# Substitutions in a minibinder against a Bacteroidales HTH LytTR-type domain-containing protein

The starting design is a 90-residue helical minibinder aimed at an HTH LytTR-type domain-containing protein from Bacteroidales. All structures and outcomes here come from computation, not experiment.

Target sequence: MPRLCINSRDELIIIDLEKVAYLRAQGNYTEVMYIEGQSLLLTLGLSRLETMIRDSMPKDRPGIFARMGRSLIINQRYLTRISVLNQKLTLSDRGKNAYSLSVPKDLLKGYKKAIAQAFASSAK

Starting binder: DPGLSPKEREEISLAKGAINLAAIHVLETAESSKQVVELVVKFGKGMENFKARRILRKHANKQFDIIAKHVAGDPDALAEVQEAQRELNQ

The two are predicted to dock like this:
């Protein structure tokens, strides 16, 4: 299980990356939301966390996180729904936990098109 | 990235995400890796910027290298991946 270790002056935080649903920028902080509902705030910017995540993930598998504009990274393994009309993207463990995220319509249209294209050829 | 507009950077980021998801799908289902090639071609049609297309091709090649290592013990699967990767790079 890939783990991100964040070591600061007074605190060490170990994040099980496969359990993360999304990361979201909040000013100078990043909110990390676990799929099971716990969250934490990190004093790191989203772009720096994106690099640290990429460096911590196994290089022998495709990356699971996708950057969604400036303020959001999602774990695509939990992606279950995109609604362009409602401007929502749903992440779920397909059980008790689901998160509906507001995403700008133009990003969602592009992402929906990209995902649909990724699965189009496998229909055969 | 110099030479990319903000809109192009967003499109590249979304395309990389979709390429990764397609690669995960190939690894989990053992379906044809040509899905990745077709995705890169479709994104390329929508991108006028040569640098953007090159970035996506480089990213897709990384995914093919991962898939090839995963299937290296199966000659028929490896041959399919290598053929798809050659098509990507034409």
């Amino acid at each position: 299980m890939p783990r991100l270790c964040i070591n600061s002056r007074d605190e060490l935080i170990i994040i099980d990356l496969e359990k993360v649903a999304y990361l979201r920028a909040q000013g100078n902080y990043t909110e990390v939301m676990y799929i099971e509902g716990q969250s934490l705030l990190l004093t790191l910017g989203l772009s720096r966390l994106e690099t640290m995540i990429r460096d911590s993930m196994p290089k022998d598998r495709p990356g699971i996180f996708a950057r969604m504009g400036r303020s959001l990274i999602i774990n695509q393994r939990y992606l279950t729904r995109i609604s362009v009309l409602n401007q929502k993207l749903t992440l779920s463990d397909r059980g008790k936990n689901a998160y509906s995220l507001s995403v700008p319509k133009d990003l969602l249209k592009g992402y929906k098109k990209a995902i649909a294209q990724a699965f189009a050829s496998s229909a055969k | 990235d110099p030479g990319l507009s903000p809109k192009e950077r967003e499109e590249i980021s979304l395309a990389k995400g979709a390429i990764n998801l397609a690669a995960i799908h190939v690894l989990e289902t053992a379906e044809s890796s040509k899905q990745v090639v077709e995705l890169v071609v479709k994104f390329g049609k929508g991108m006028e910027n040569f640098k953007a297309r090159r970035i996506l091709r480089k990213h897709a090649n990384k995914q093919f290298d991962i898939i090839a290592k995963h299937v290296a013990g199966d000659p028929d699967a490896l041959a399919e991946v290598q053929e798809a990767q050659r098509e990507l790079n034409q």

The binder's first helix makes most of the contacts, lying against the target's P62 loop, Q76, R77 and the stretch from L107 to F119. Its second helix meets the target around Q117, and its third reaches target D60 to P62. Each round alters the working design, the best one so far.

## Round 1: A to N at position 18, L to N at position 21

Problem: Binder A18 rests on target A114, and L21 on target Q76, I115 and F119. Is the variant predicted to hold the target more firmly?

Solution: No, far less firmly, and it is discarded. No reliable pose emerges, probably because two polar amides suit this largely nonpolar patch poorly.

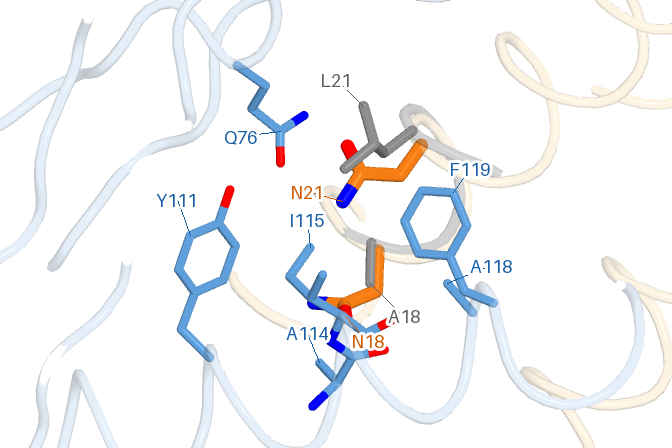
Asparagines at 18 and 21, overlaid on the earlier pose near target A114, I115 and F119, with old side chains gray, new ones orange and target residues blue. In every panel, a dashed line is a polar contact in that particular model; the description keeps to bonds found in a majority of the models.

## Round 2: I to M at position 24, E to K at position 31

Problem: Binder I24 contacts target P62 and R77, while E31 grazes target S122. Explain what these substitutions do to predicted binding.

Solution: They leave it about unchanged and are not kept. M24 leaves R77 but stays on P62, which may suffice. K31 remains peripheral.

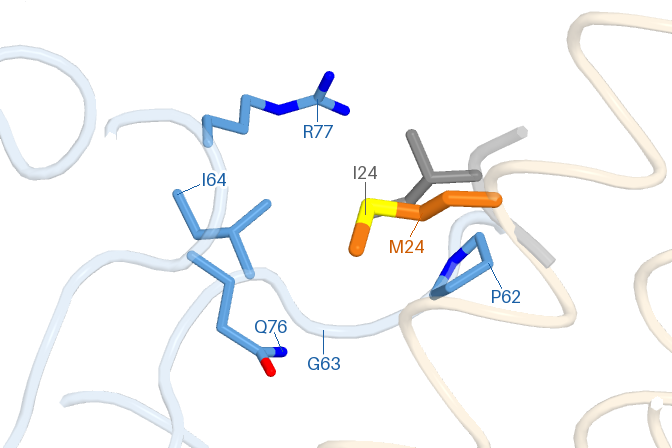
I to M at position 24, near target P62 and R77.

## Round 3: S to F at position 13, L to W at position 14

Problem: Binder S13 brushes target R67, and L14 lies against target G110 and Y111. Is this pair likely to harm binding?

Solution: Yes, severe harm is predicted, so it is dropped. The model finds no dependable pose, perhaps because the large rings lack room.

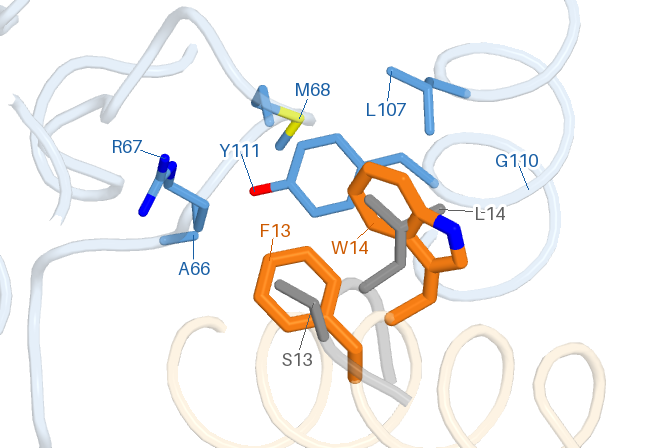
S to F at 13 and L to W at 14, near target R67, G110 and Y111.

## Round 4: E to Q at position 28, E to D at position 38

Problem: Binder E28 forms a salt bridge with target R77, and E38 hydrogen-bonds to target S121. Do these substitutions weaken or strengthen modelled binding?

Solution: They weaken it and are set aside. Neither new residue keeps a steady contact, and binder I24 leaves R77. Presumably Q28 lacks the charge and D38 the reach.

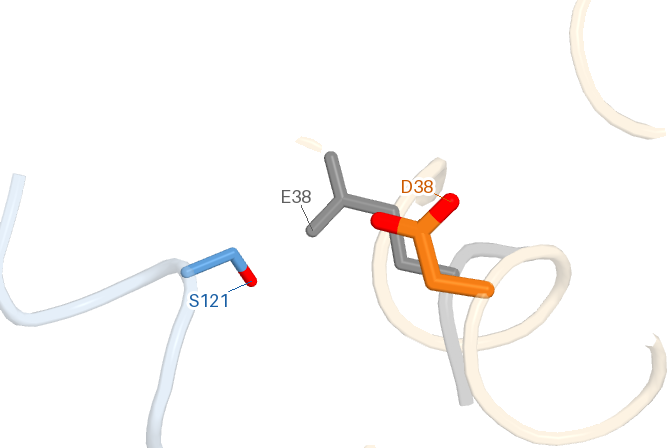
E to D at position 38, near target S121.

## Round 5: E to Q at position 10, E to K at position 31

Problem: Binder E10 leans on target L107, and E31 skims target S122. Is the variant predicted to be less sticky?

Solution: No, about equally sticky, and the working design stands. K31 settles against S122. Q10 still meets L107, suggesting that this contact needs no charge.

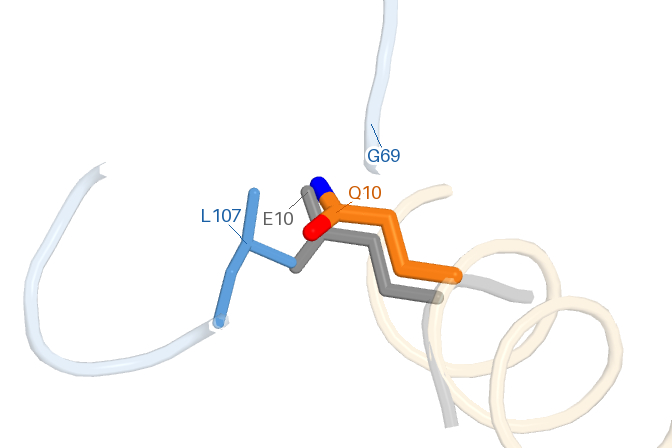
E to Q at position 10, near target L107.

## Round 6: L to Q at position 21, H to K at position 25

Problem: Binder L21 touches target Q76, I115 and F119, and H25 also touches F119. Is a firmer hold expected?

Solution: No, a looser one, so neither substitution stays. K25 keeps F119 and hydrogen-bonds to target A118's backbone, and binder Q35 bonds to target S121. However, Q21 loses F119, and its polarity may outweigh those gains.

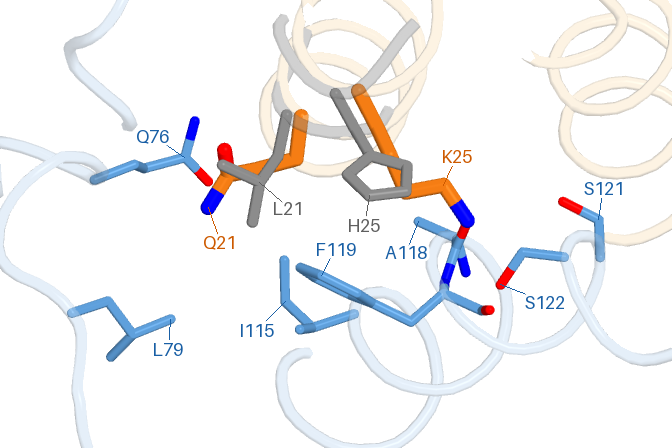
L to Q at 21 and H to K at 25, near target I115, A118 and F119.

## Round 7: E to D at position 31, L to Q at position 39

Problem: Binder E31 lightly touches target S122, and L39 covers target Q117 and A118. Explain the predicted effect on binding.

Solution: Binding is impaired, and the pair is dropped. D31 stays marginal. Q39 retains A118 but trades Q117 for a hydrogen bond to target A114's backbone, perhaps a poor exchange for leucine's nonpolar cover.

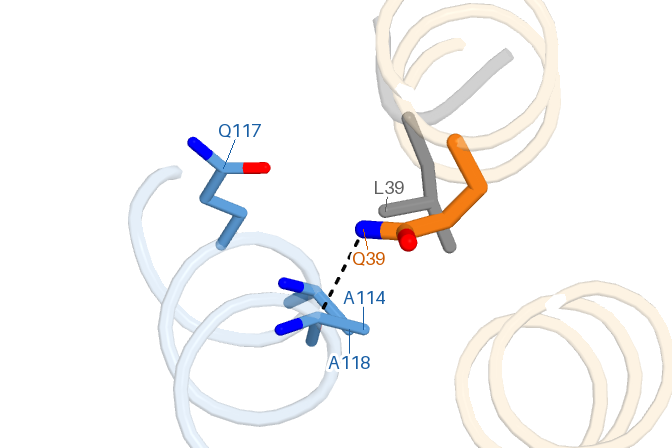
L to Q at position 39, near target A114, Q117 and A118.

## Round 8: E to F at position 28, L to V at position 39

Problem: Binder E28 pairs with target R77, and L39 sits on target Q117 and A118. Is harm to binding likely?

Solution: Yes, the prediction is much worse, and the variant is discarded. Its placement is uncertain. Phenylalanine cannot form the salt bridge and valine is shorter than leucine, so either could contribute.

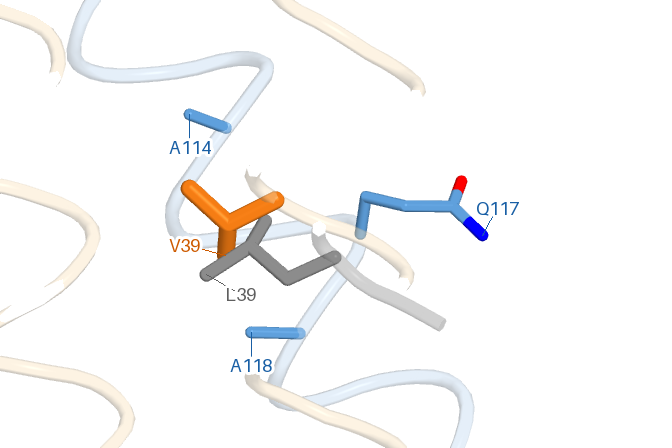
L to V at position 39, near target Q117 and A118.

## Round 9: N to D at position 20, H to N at position 25

Problem: Binder N20 contacts target G63 and hydrogen-bonds to its backbone, while H25 rests on target F119. Does predicted binding weaken or strengthen?

Solution: It strengthens, and both substitutions enter the working design. D20 stays on G63 without the hydrogen bond, and N25 has no steady partner. These contacts do not explain the gain.

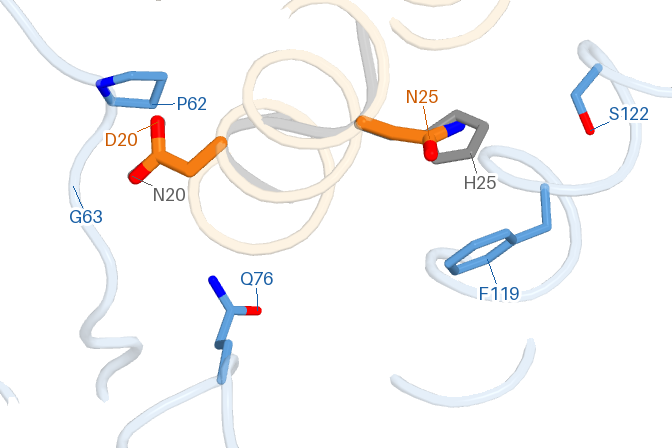
N to D at 20 and H to N at 25, near target G63 and F119.

## Round 10: D to L at position 20, E to D at position 28

Problem: Binder D20 sits against target G63, and E28 pairs with target R77. Does the modelled binder become less sticky?

Solution: Yes, far less, so the pair is not kept. No trustworthy pose is found. Leucine may suit the loop's polar backbone poorly, and aspartate may fall short of R77.

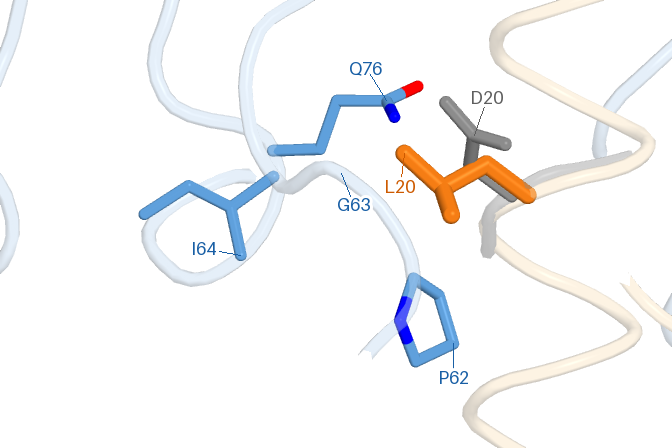
D to L at position 20, overlaid on the earlier pose near target P62 and G63.

## Round 11: G to S at position 17, H to Q at position 70

Problem: Binder G17 hydrogen-bonds through its backbone to target Q76, while H70 has no steady target contact. Is the target predicted to be held more firmly?

Solution: Yes, more firmly, and both substitutions carry forward. S17 keeps that bond and adds contact with target A66, while Q70 hydrogen-bonds to target D60's backbone. Either addition could help. Binder A18 also gains target I115, though I66 leaves target P62.

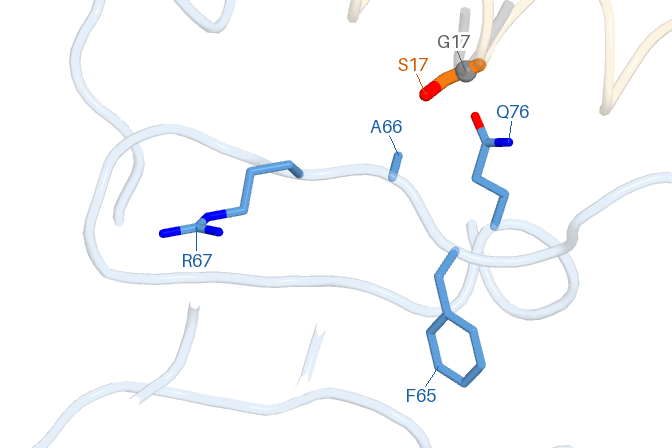
G to S at position 17, near target A66 and Q76.

## Round 12: D to A at position 20, I to L at position 66

Problem: Binder D20 touches target G63, and I66 touches target D60 and R61. Explain what happens to computed binding.

Solution: It is greatly impaired, and the working design stands. L66 adds target P62, but A20 only grazes the loop. Binder A18 loses target I115, and I24 shifts from target R77 to I64, suggesting a less favorable seating.

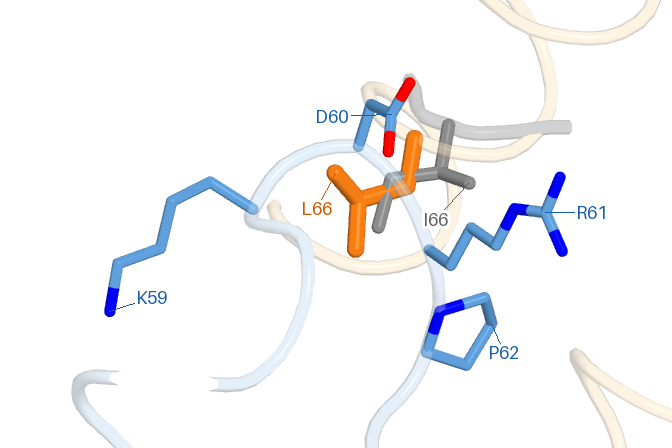
I to L at position 66, near target D60, R61 and P62.

## Round 13: A to M at position 23, L to N at position 39

Problem: Binder A23 meets target P62, and L39 meets target Q117 and A118. Are these substitutions likely to be harmful?

Solution: Yes, weaker binding is predicted, and both are dropped. M23 keeps P62, but N39 loses Q117. Despite a few new contacts elsewhere, the shorter, polar side chain plausibly covers this helix less well.

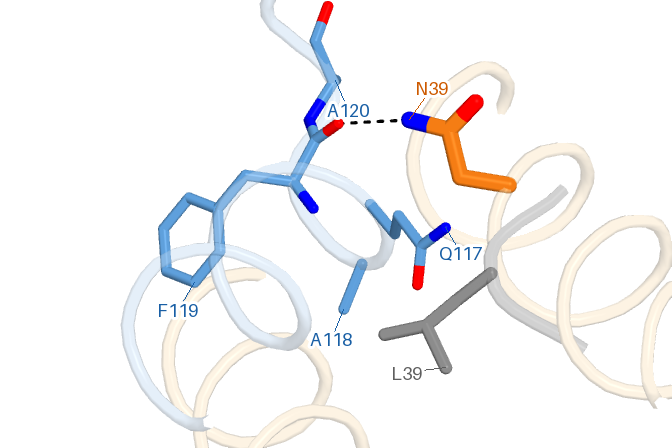
L to N at position 39, with the old binder overlaid on the new pose near target Q117 and A118.

## Round 14: D to H at position 20, I to F at position 24

Problem: Binder D20 lies on target G63, and I24 on target P62 and R77. Is binding expected to weaken or strengthen?

Solution: It weakens sharply, so neither stays. H20 hydrogen-bonds to G63's backbone, but F24 exchanges both partners for target I64, and binder S17 loses target A66. Two rings may crowd the loop.

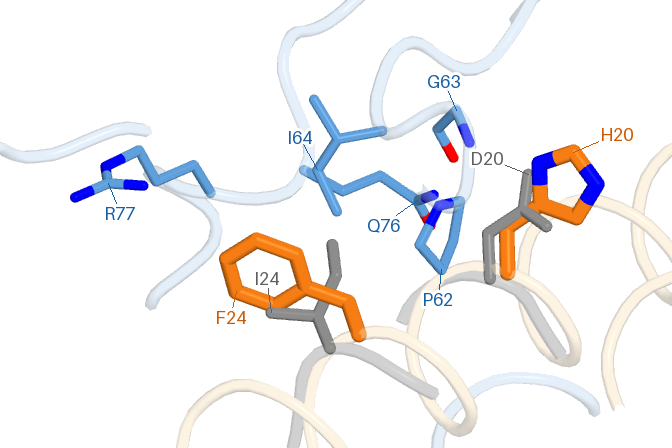
D to H at 20 and I to F at 24, near target P62, G63, I64 and R77.

## Round 15: T to G at position 29, K to E at position 62

Problem: Neither binder T29, in a loop, nor binder K62, in the third helix, steadily touches the target. Does predicted stickiness fall?

Solution: No, it rises greatly, and both substitutions are adopted. Neither new residue makes steady contact, yet binder A22 and N25 now engage target A118, and E31 reaches target F119. Glycine may let the loop settle differently, though E62's contribution cannot be separated.

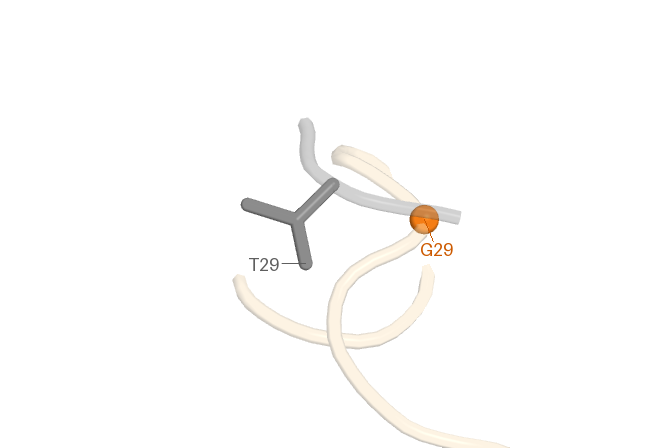
T to G at position 29, with no target residue close enough to draw.

## Round 16: Q to E at position 35, A to G at position 52

Problem: Binder Q35 hydrogen-bonds to target Q117's backbone and contacts target A118, F119 and A120. Binder A52 has no steady target partner. Is a firmer hold predicted?

Solution: No, a looser one, and the pair is dropped. E35 keeps only A120, and binder F43 loses target K113 and Q117. Glutamate lacks glutamine's hydrogen-bond donor, a plausible cause, while G52, still without contact, may loosen its helix.

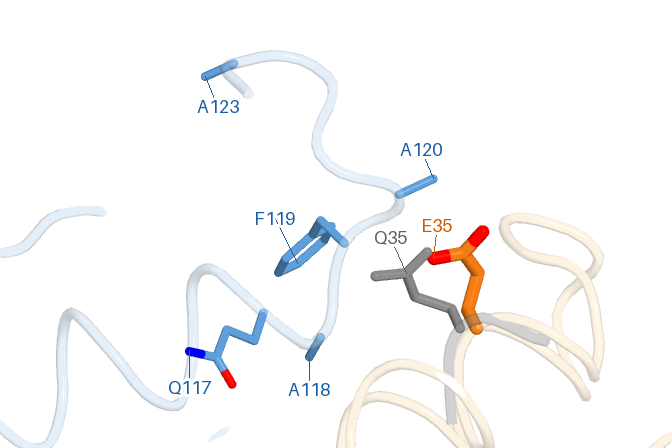
Q to E at position 35, near target Q117 to A120.

## The final design

The best design is round 15's, carrying S17, D20, N25, G29, E62 and Q70. It is predicted to bind far better than the start, with a confidently modelled interface.

Final binder: DPGLSPKEREEISLAKSAIDLAAINVLEGAESSKQVVELVVKFGKGMENFKARRILRKHANEQFDIIAKQVAGDPDALAEVQEAQRELNQ

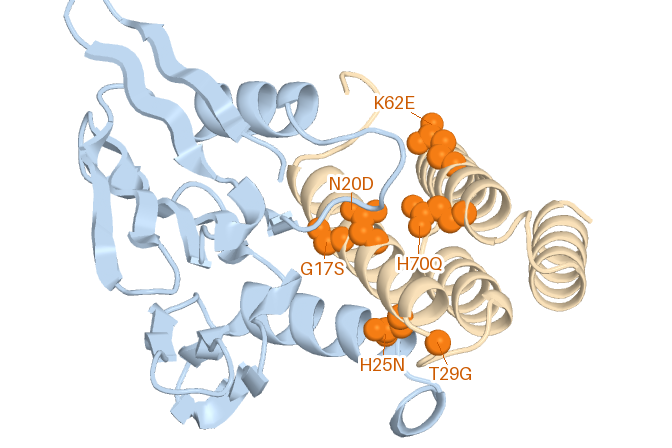
The final complex, with the target pale blue, the binder pale orange and substituted side chains as orange spheres.

## What this target wants

Because the substitutions come in pairs, preferences at single positions are inferences. The predictions favor nonpolar binder residues along the target's helix: L14 on G110 and Y111, A18 and L21 around I115, and L39 on Q117 and A118. At the target's P62 loop, they favor aspartate at binder position 20 and an aliphatic chain at 24, where methionine appears tolerated.

The favored polar contacts are binder E28 with target R77, S17 with Q76, and N25, Q35 and Q70 with the target's backbone. Binder G29 and E62 are favored together despite making no steady contact.

The predictions argue against large rings at binder positions 13, 14, 20 and 24, polar replacements at 18, 21 and 39, and shortening or neutralizing E28.